# Swaps in a nanobody against acyl carrier protein

The target is acyl carrier protein from Actinomycetes.

Target sequence: MSTEPTEAPARDEVESTVHRLLAEILYVEPEEVDLETGFIDLGLDSILAVEYVAQLKSELGVSETIEELHDLGTPRALVDHILAESAAA

Starting nanobody, numbered sequentially along the chain: QVQLQESGGGLVQPGGSLRLSCAASGSTISGQRAGWYRQAPGKQREPVAISADGREGRYAEPVKGRFTISRDNAQNKVYLQMNSLKPEDTAVYYCWLFRLKTSERSWGQGTQVTVSS

The predicted pose of the binder on its target:
Amino acid sequence: MSTEPTEAPARDEVESTVHRLLAEILYVEPEEVDLETGFIDLGLDSILAVEYVAQLKSELGVSETIEELHDLGTPRALVDHILAESAAA
Amino acid sequence: QVQLQESGGGLVQPGGSLRLSCAASGSTISGQRAGWYRQAPGKQREPVAISADGREGRYAEPVKGRFTISRDNAQNKVYLQMNSLKPEDTAVYYCWLFRLKTSERSWGQGTQVTVSS
Repeated sequence: MSTEPTEAPARDEVESTVHRLLAEILYVEPEEVDLETGFIDLGLDSILAVEYVAQLKSELGVSETIEELHDLGTPRALVDHILAESAAA
Repeated sequence: QVQLQESGGGLVQPGGSLRLSCAASGSTISGQRAGWYRQAPGKQREPVAISADGREGRYAEPVKGRFTISRDNAQNKVYLQMNSLKPEDTAVYYCWLFRLKTSERSWGQGTQVTVSS
């Protein structure tokens, strides 16, 4: 949707957005993406990772780098990191 | 078990063209991401192109506009058309297939592409 929240996003919103965008980038159904599965094991190579980072910035306003995705390892860790950063702000 | 066999590599002059083929067995490529990586001597394997059903091919910056990936799901093959080849394209080119259900990326044995005068 086009409306941005005025406060930090809720866990459910962050989680569903991270999940949906990943499924879209990977060209698979959301049910095929397990948030506990590593980005490498999901097949998110660097070409696709560039697009994913751009979509995360567009929809969640976050500025994660490809290196940070690699360090976090899983979509679950990414969700937790986004929420932790928004809470510290 | 998935097996991938590349062909079409060789020696070509700068500015020339080659078409690589990748024949898959043991799994359909339909509905799966497939693509090409390359590895030059002493370097890490790097992505070249990605094919997914229903989408335009995706390319690494160094090859955009010169390389075209395509697929033939009925013949279970992936292709890489390489035009305007440069010496820096010299590498072993590896076909890959990614199967999300098993989180497996399968690799071929590679085909040598050498661009030299």

All structures and binding outcomes here are computed, not measured.

## Trial 1: Y59G, L100F, R105K

Binder Tyr59 grazes target Ile47, binder Leu100 rests on target Val28 and Leu42, and binder Arg105 brushes target Gly43 and Asp45. The triple variant should bind far less tightly than the starting design, which remains the incumbent. No reliable complex emerges, and no swap can be singled out.

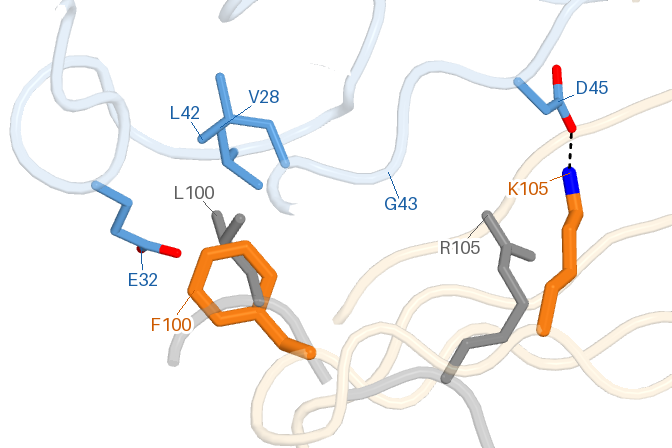
L100F and R105K (old side chains gray, new orange) with target Val28, Glu32, Leu42, Gly43 and Asp45 (blue). Throughout, dashed lines are the polar contacts of just the one model drawn; a bond that most other predictions lack is treated as absent in the text.

## Trial 2: F98M

Binder Phe98, in CDR3, lies against target Leu42 and Gly43. F98M likely makes the binder far looser than the incumbent. Its placement becomes uncertain; perhaps flexible methionine cannot replace a flat, rigid ring.

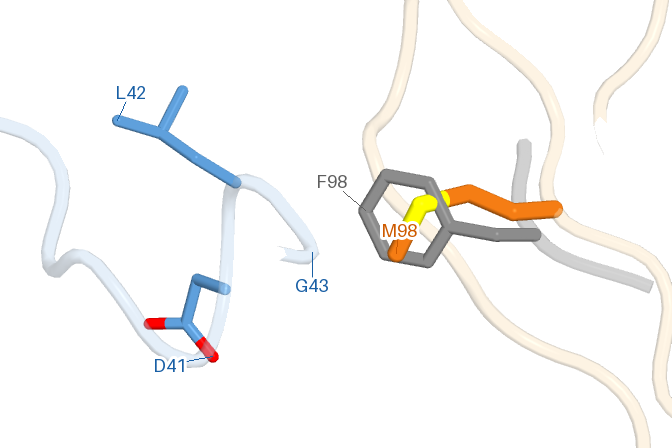
F98M with target Asp41, Leu42 and Gly43.

## Trial 3: Q32R, L100H, S103G

Binder Gln32 has no stable contact, binder Leu100 meets target Val28 and Leu42, and binder Ser103 hydrogen-bonds to the target's Asp41 backbone. This form is predicted to perform about on a par with the incumbent, which stays.

Binder Arg32 remains unengaged, and Gly103 only skims target Asp41. Binder His100 touches target Val28 and bonds to the Glu32 backbone, possibly offsetting the lost serine bond.

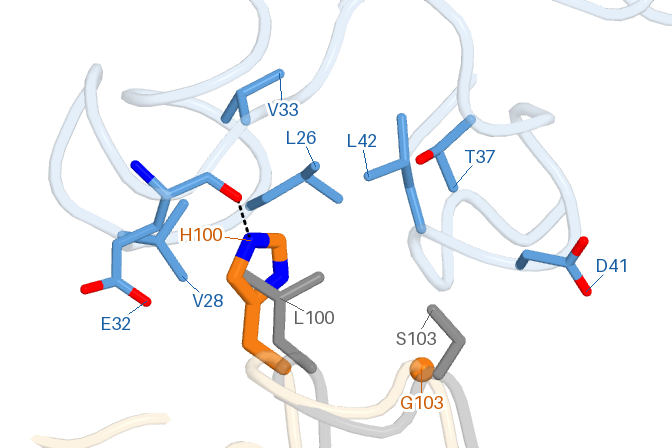
L100H and S103G with target Val28, Glu32, Asp41 and Leu42.

## Trial 4: R58Y

Binder Arg58, in CDR2, forms a salt bridge with target Glu51. Predicted affinity following R58Y turns out far lower. There is no dependable pose to inspect, but neutral tyrosine cannot keep the charge pairing, a plausible cause.

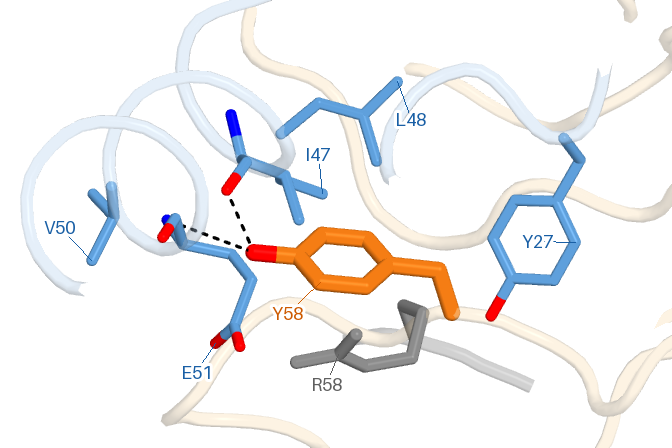
R58Y with target Tyr27, Ile47, Leu48 and Glu51.

## Trial 5: Q32K

Binder Gln32, in CDR1, makes no lasting contact with the target. The Q32K variant should bind more tightly than the incumbent, and replaces it.

Binder Lys32 finds no steady partner either, and binder Arg33 loses touch with target Leu48. The contacts do not explain the gain.

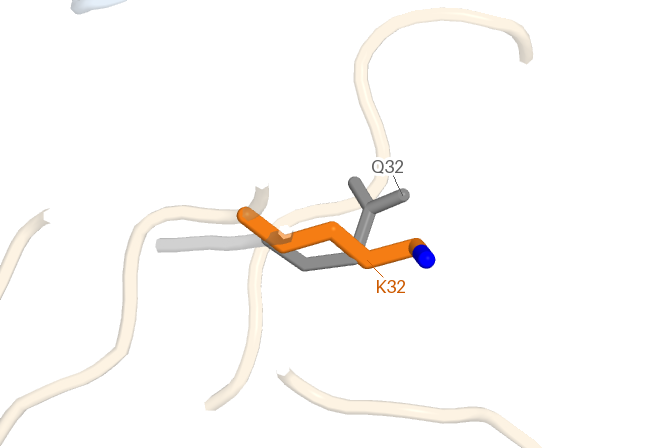
Q32K, with no target residue near enough to draw.

## Trial 6: S103V

Binder Ser103, in CDR3, sits against target Asp41 and hydrogen-bonds to its backbone. S103V likely makes the binder much looser than the incumbent.

Valine still touches target Asp41 but has no hydroxyl to make the bond. That loss may matter in this setting, although trial 3 tolerates it alongside other swaps.

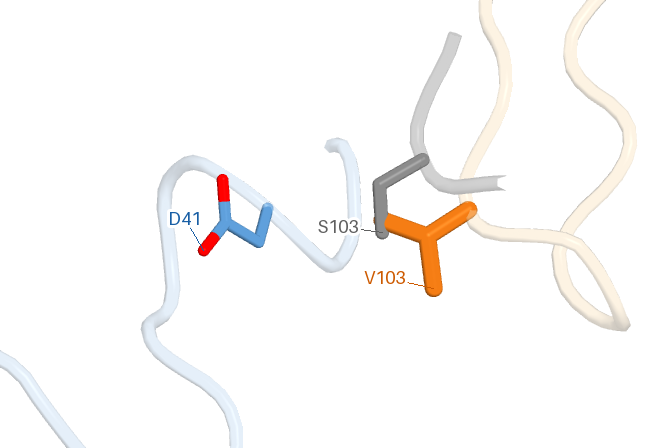
S103V with target Asp41.

## Trial 7: R33N

Binder Arg33, in CDR1, hydrogen-bonds to the backbone of target Leu26, Leu42 and Gly43. The R33N form is expected to perform far worse than the incumbent.

Asparagine retains only the bond to target Leu26. It is probably too short to bridge the stretches of backbone that arginine's branched tip reaches.

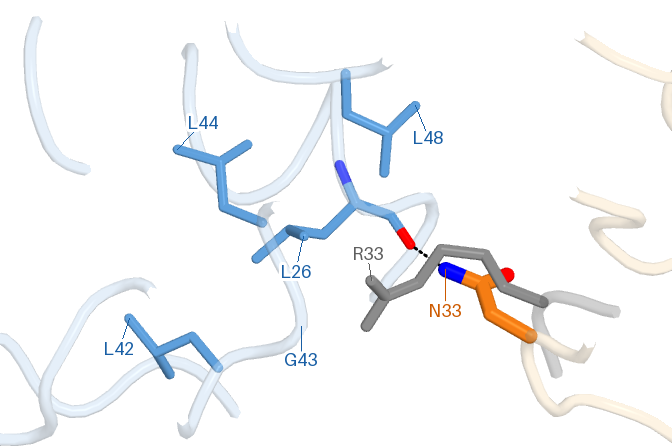
R33N with target Leu26, Leu42, Gly43 and Leu48.

## Trial 8: L100K

In the incumbent, Leu100 of CDR3 nestles against target Val28, Glu32 and Leu42. Computed affinity following L100K turns out far lower.

Lysine keeps only target Glu32, and binder Ser103 loses its bond to target Asp41. Target Asp45 gains contact with binder Pro47 and a salt bridge to binder Arg105, which do not compensate. A charged side chain probably suits the hydrophobic patch poorly.

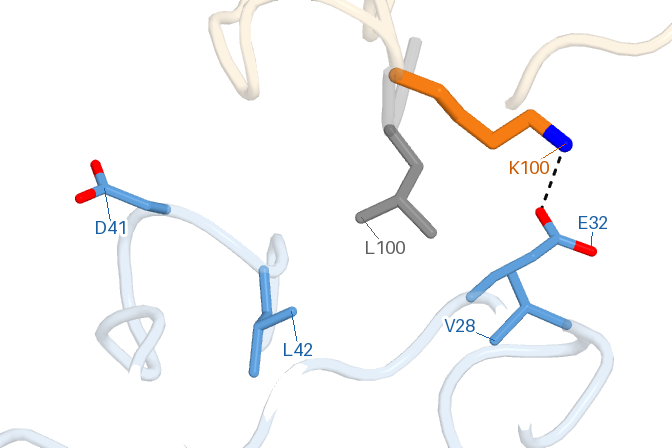
L100K with target Val28, Glu32, Asp41 and Leu42.

## Trial 9: S103H

This swap also replaces binder Ser103, which bonds to the target's Asp41 backbone. The S103H variant should bind about as well as the incumbent, and is not carried forward.

Histidine gives up the bond but lies against target Thr37 and Asp41. Target Tyr27 gains contact with binder Arg33 and trades a hydrogen bond with binder Asp53 for one with Arg58, while binder Arg55 loses its bond to the target's Glu24 backbone. Gains and losses may cancel.

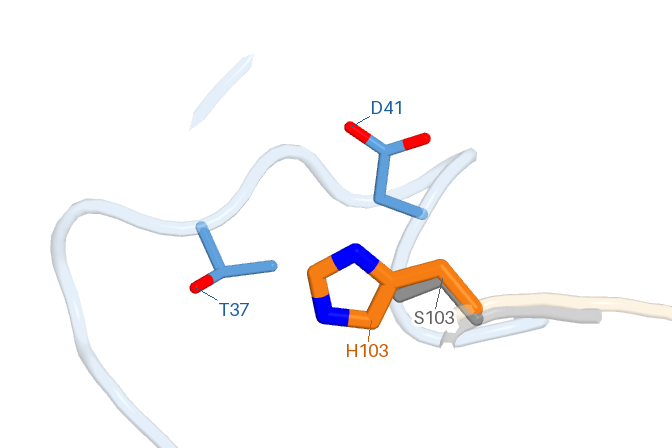
S103H with target Thr37 and Asp41.

## Trial 10: A52W

Binder Ala52, in CDR2, touches target Tyr27. A52W likely makes a tighter binder, and joins Q32K in the incumbent.

Tryptophan spans target Tyr27 and Leu48 and takes over the bond to the target's Leu26 backbone from binder Arg33. The binder's backbone bond to target Tyr27 moves from Asp53 to Gly54. The indole probably helps by covering hydrophobic surface beyond alanine's reach while also offering a hydrogen-bond donor.

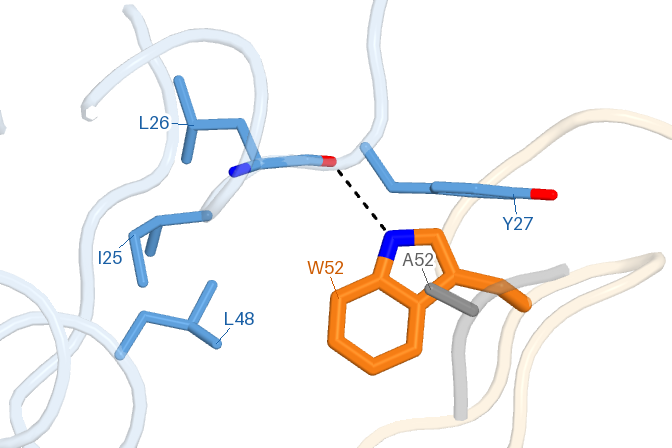
A52W with target Ile25, Leu26, Tyr27 and Leu48.

## Trial 11: R58K, L100F, S103G

Binder Arg58 pairs with target Glu51, binder Leu100 covers target Val28, Glu32 and Leu42, and binder Ser103 bonds to target Asp41. This form is predicted to perform worse than the incumbent.

Lysine preserves the salt bridge and phenylalanine keeps leucine's partners. Glycine hardly reaches target Asp41, however, and binder Arg33 loses its bond to the target's Leu42 backbone. The missing hydrogen bonds may contribute, but the swaps' effects cannot be separated.

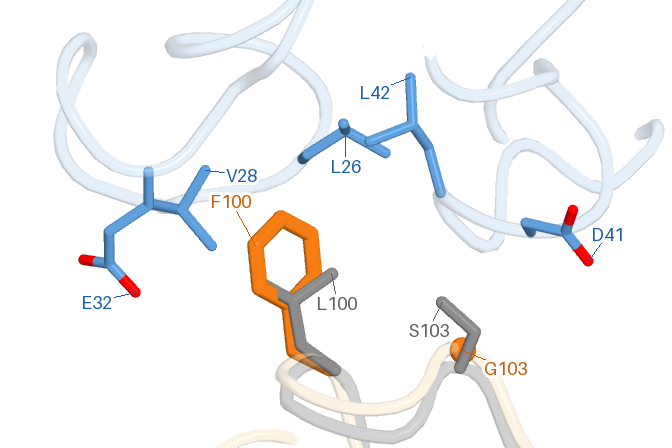
L100F and S103G with target Val28, Glu32, Asp41 and Leu42.

## Trial 12: W52G, D53R, L100I

Binder Trp52 engages target Leu26, Tyr27 and Leu48, binder Asp53 grazes target Tyr27, and binder Leu100 meets target Val28, Glu32 and Leu42. Modelled affinity following these swaps turns out lower.

Glycine only brushes target Tyr27, which binder Arg53 and Arg33 now touch, and isoleucine keeps leucine's contacts. Binder Arg33 regains its bond to target Leu26, but binder Gly54 and Arg55 lose theirs to target Tyr27 and Ile25, respectively. Removing the indole is a plausible cost, given trial 10, though it is not isolated here.

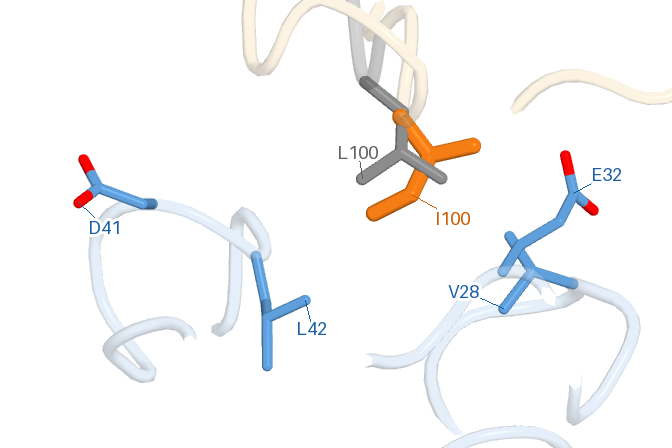
L100I with target Val28, Glu32, Asp41 and Leu42.

## Trial 13: L100I, T102I, S103V

In the binder's CDR3, Leu100 rests on target Val28, Glu32 and Leu42, binder Thr102 has no stable partner, and binder Ser103 bonds to target Asp41. The triple variant should bind more tightly than the incumbent, and all three swaps are kept.

Binder Ile100 touches target Val28 and Glu32, binder Ile102 stays unengaged, and binder Val103 meets target Asp41 without the bond. Binder Phe98 loses contact with target Gly43. Nothing here accounts for the gain. S103V alone fares badly in trial 6, so its effect seems to depend on the rest of the binder.

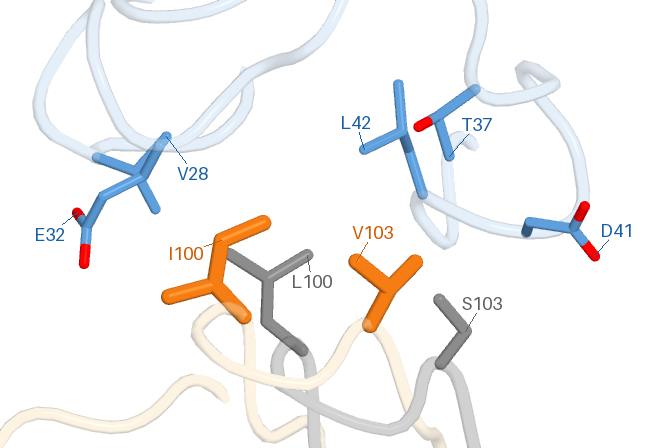
L100I and S103V with target Val28, Glu32, Asp41 and Leu42.

## Trial 14: I100G

Binder Ile100 leans on target Val28 and Glu32. I100G likely makes the binder far looser than the incumbent.

Glycine holds no lasting contact. Binder Lys101 now touches target Glu32, but binder Phe98 leaves target Asp41 and Leu42, and binder Arg33 loses its bond to target Leu42. Bulk here may therefore help seat neighbouring binder residues too.

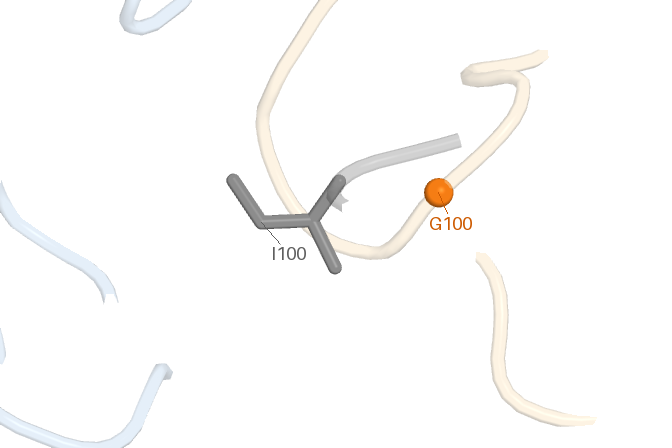
I100G, with the old binder overlaid on the new pose and no target residue near enough to draw.

## Trial 15: R105Y

Binder Arg105, in CDR3, hydrogen-bonds to the target's Gly43 backbone. The R105Y form is expected to perform worse than the incumbent.

Tyrosine lies against target Gly43 without bonding. The ring apparently cannot make up for that bond, or perhaps for the positive charge near target Asp45.

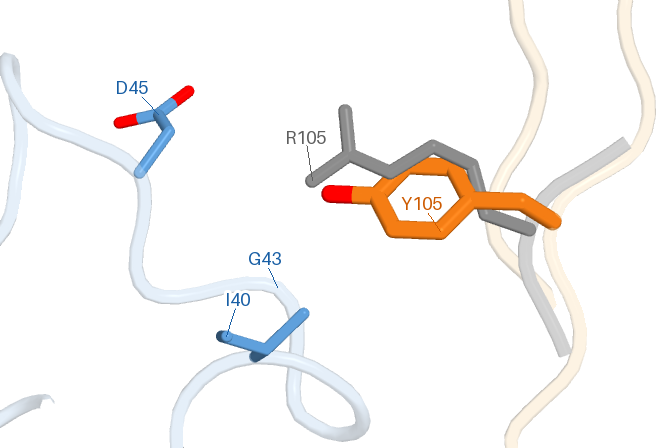
R105Y with target Ile40, Gly43 and Asp45.

## Trial 16: F98R

Binder Phe98 now rests on target Asp41 and Leu42. Predicted affinity following F98R turns out far lower. As with methionine, no trustworthy pose results, suggesting that this site prefers an aromatic ring to a flexible chain, charged or not.

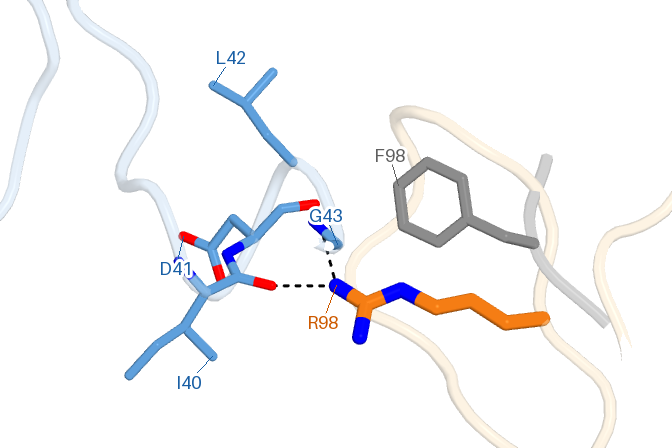
F98R with target Ile40, Asp41, Leu42 and Gly43.

## The final incumbent

The best design comes from trial 13 and carries Q32K, A52W, L100I, T102I and S103V. It is predicted to bind far better than the start, with a confidently modelled interface.

Final sequence: QVQLQESGGGLVQPGGSLRLSCAASGSTISGKRAGWYRQAPGKQREPVAISWDGREGRYAEPVKGRFTISRDNAQNKVYLQMNSLKPEDTAVYYCWLFRIKIVERSWGQGTQVTVSS

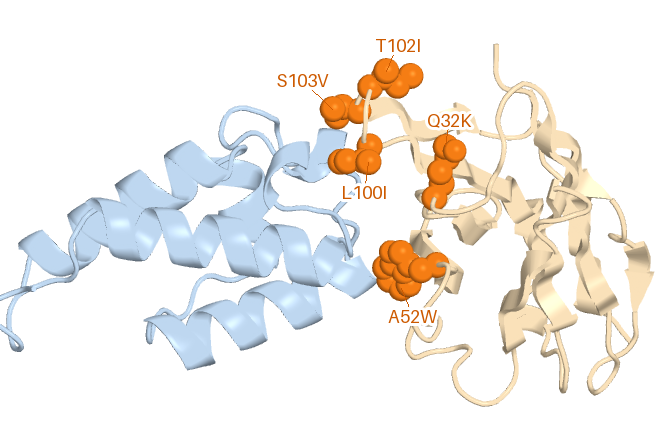
The final complex, with the target pale blue, the binder pale orange and side chains that differ from the start as orange spheres.

## What this target wants

The predictions favor large hydrophobic binder residues: Trp52 on target Tyr27 and Leu48, Phe98 on target Asp41 and Leu42, and leucine or isoleucine at binder position 100 on target Val28. Binder Pro47, Ile50 and Ala60 also cover target Ile47, but remain untested.

They also favor arginines for the polar contacts: binder Arg33 to the backbone of target Leu42 and Gly43, binder Arg58 to target Glu51, and binder Arg105 to the target's Gly43 backbone. Binder Lys32 is favored without a clear structural reason, and the choice at binder position 103 appears to depend on context.

In the binder, the predictions argue against shortening Arg33, replacing Phe98 with a flexible chain, putting tyrosine at 58 or 105, and putting lysine or glycine at 100.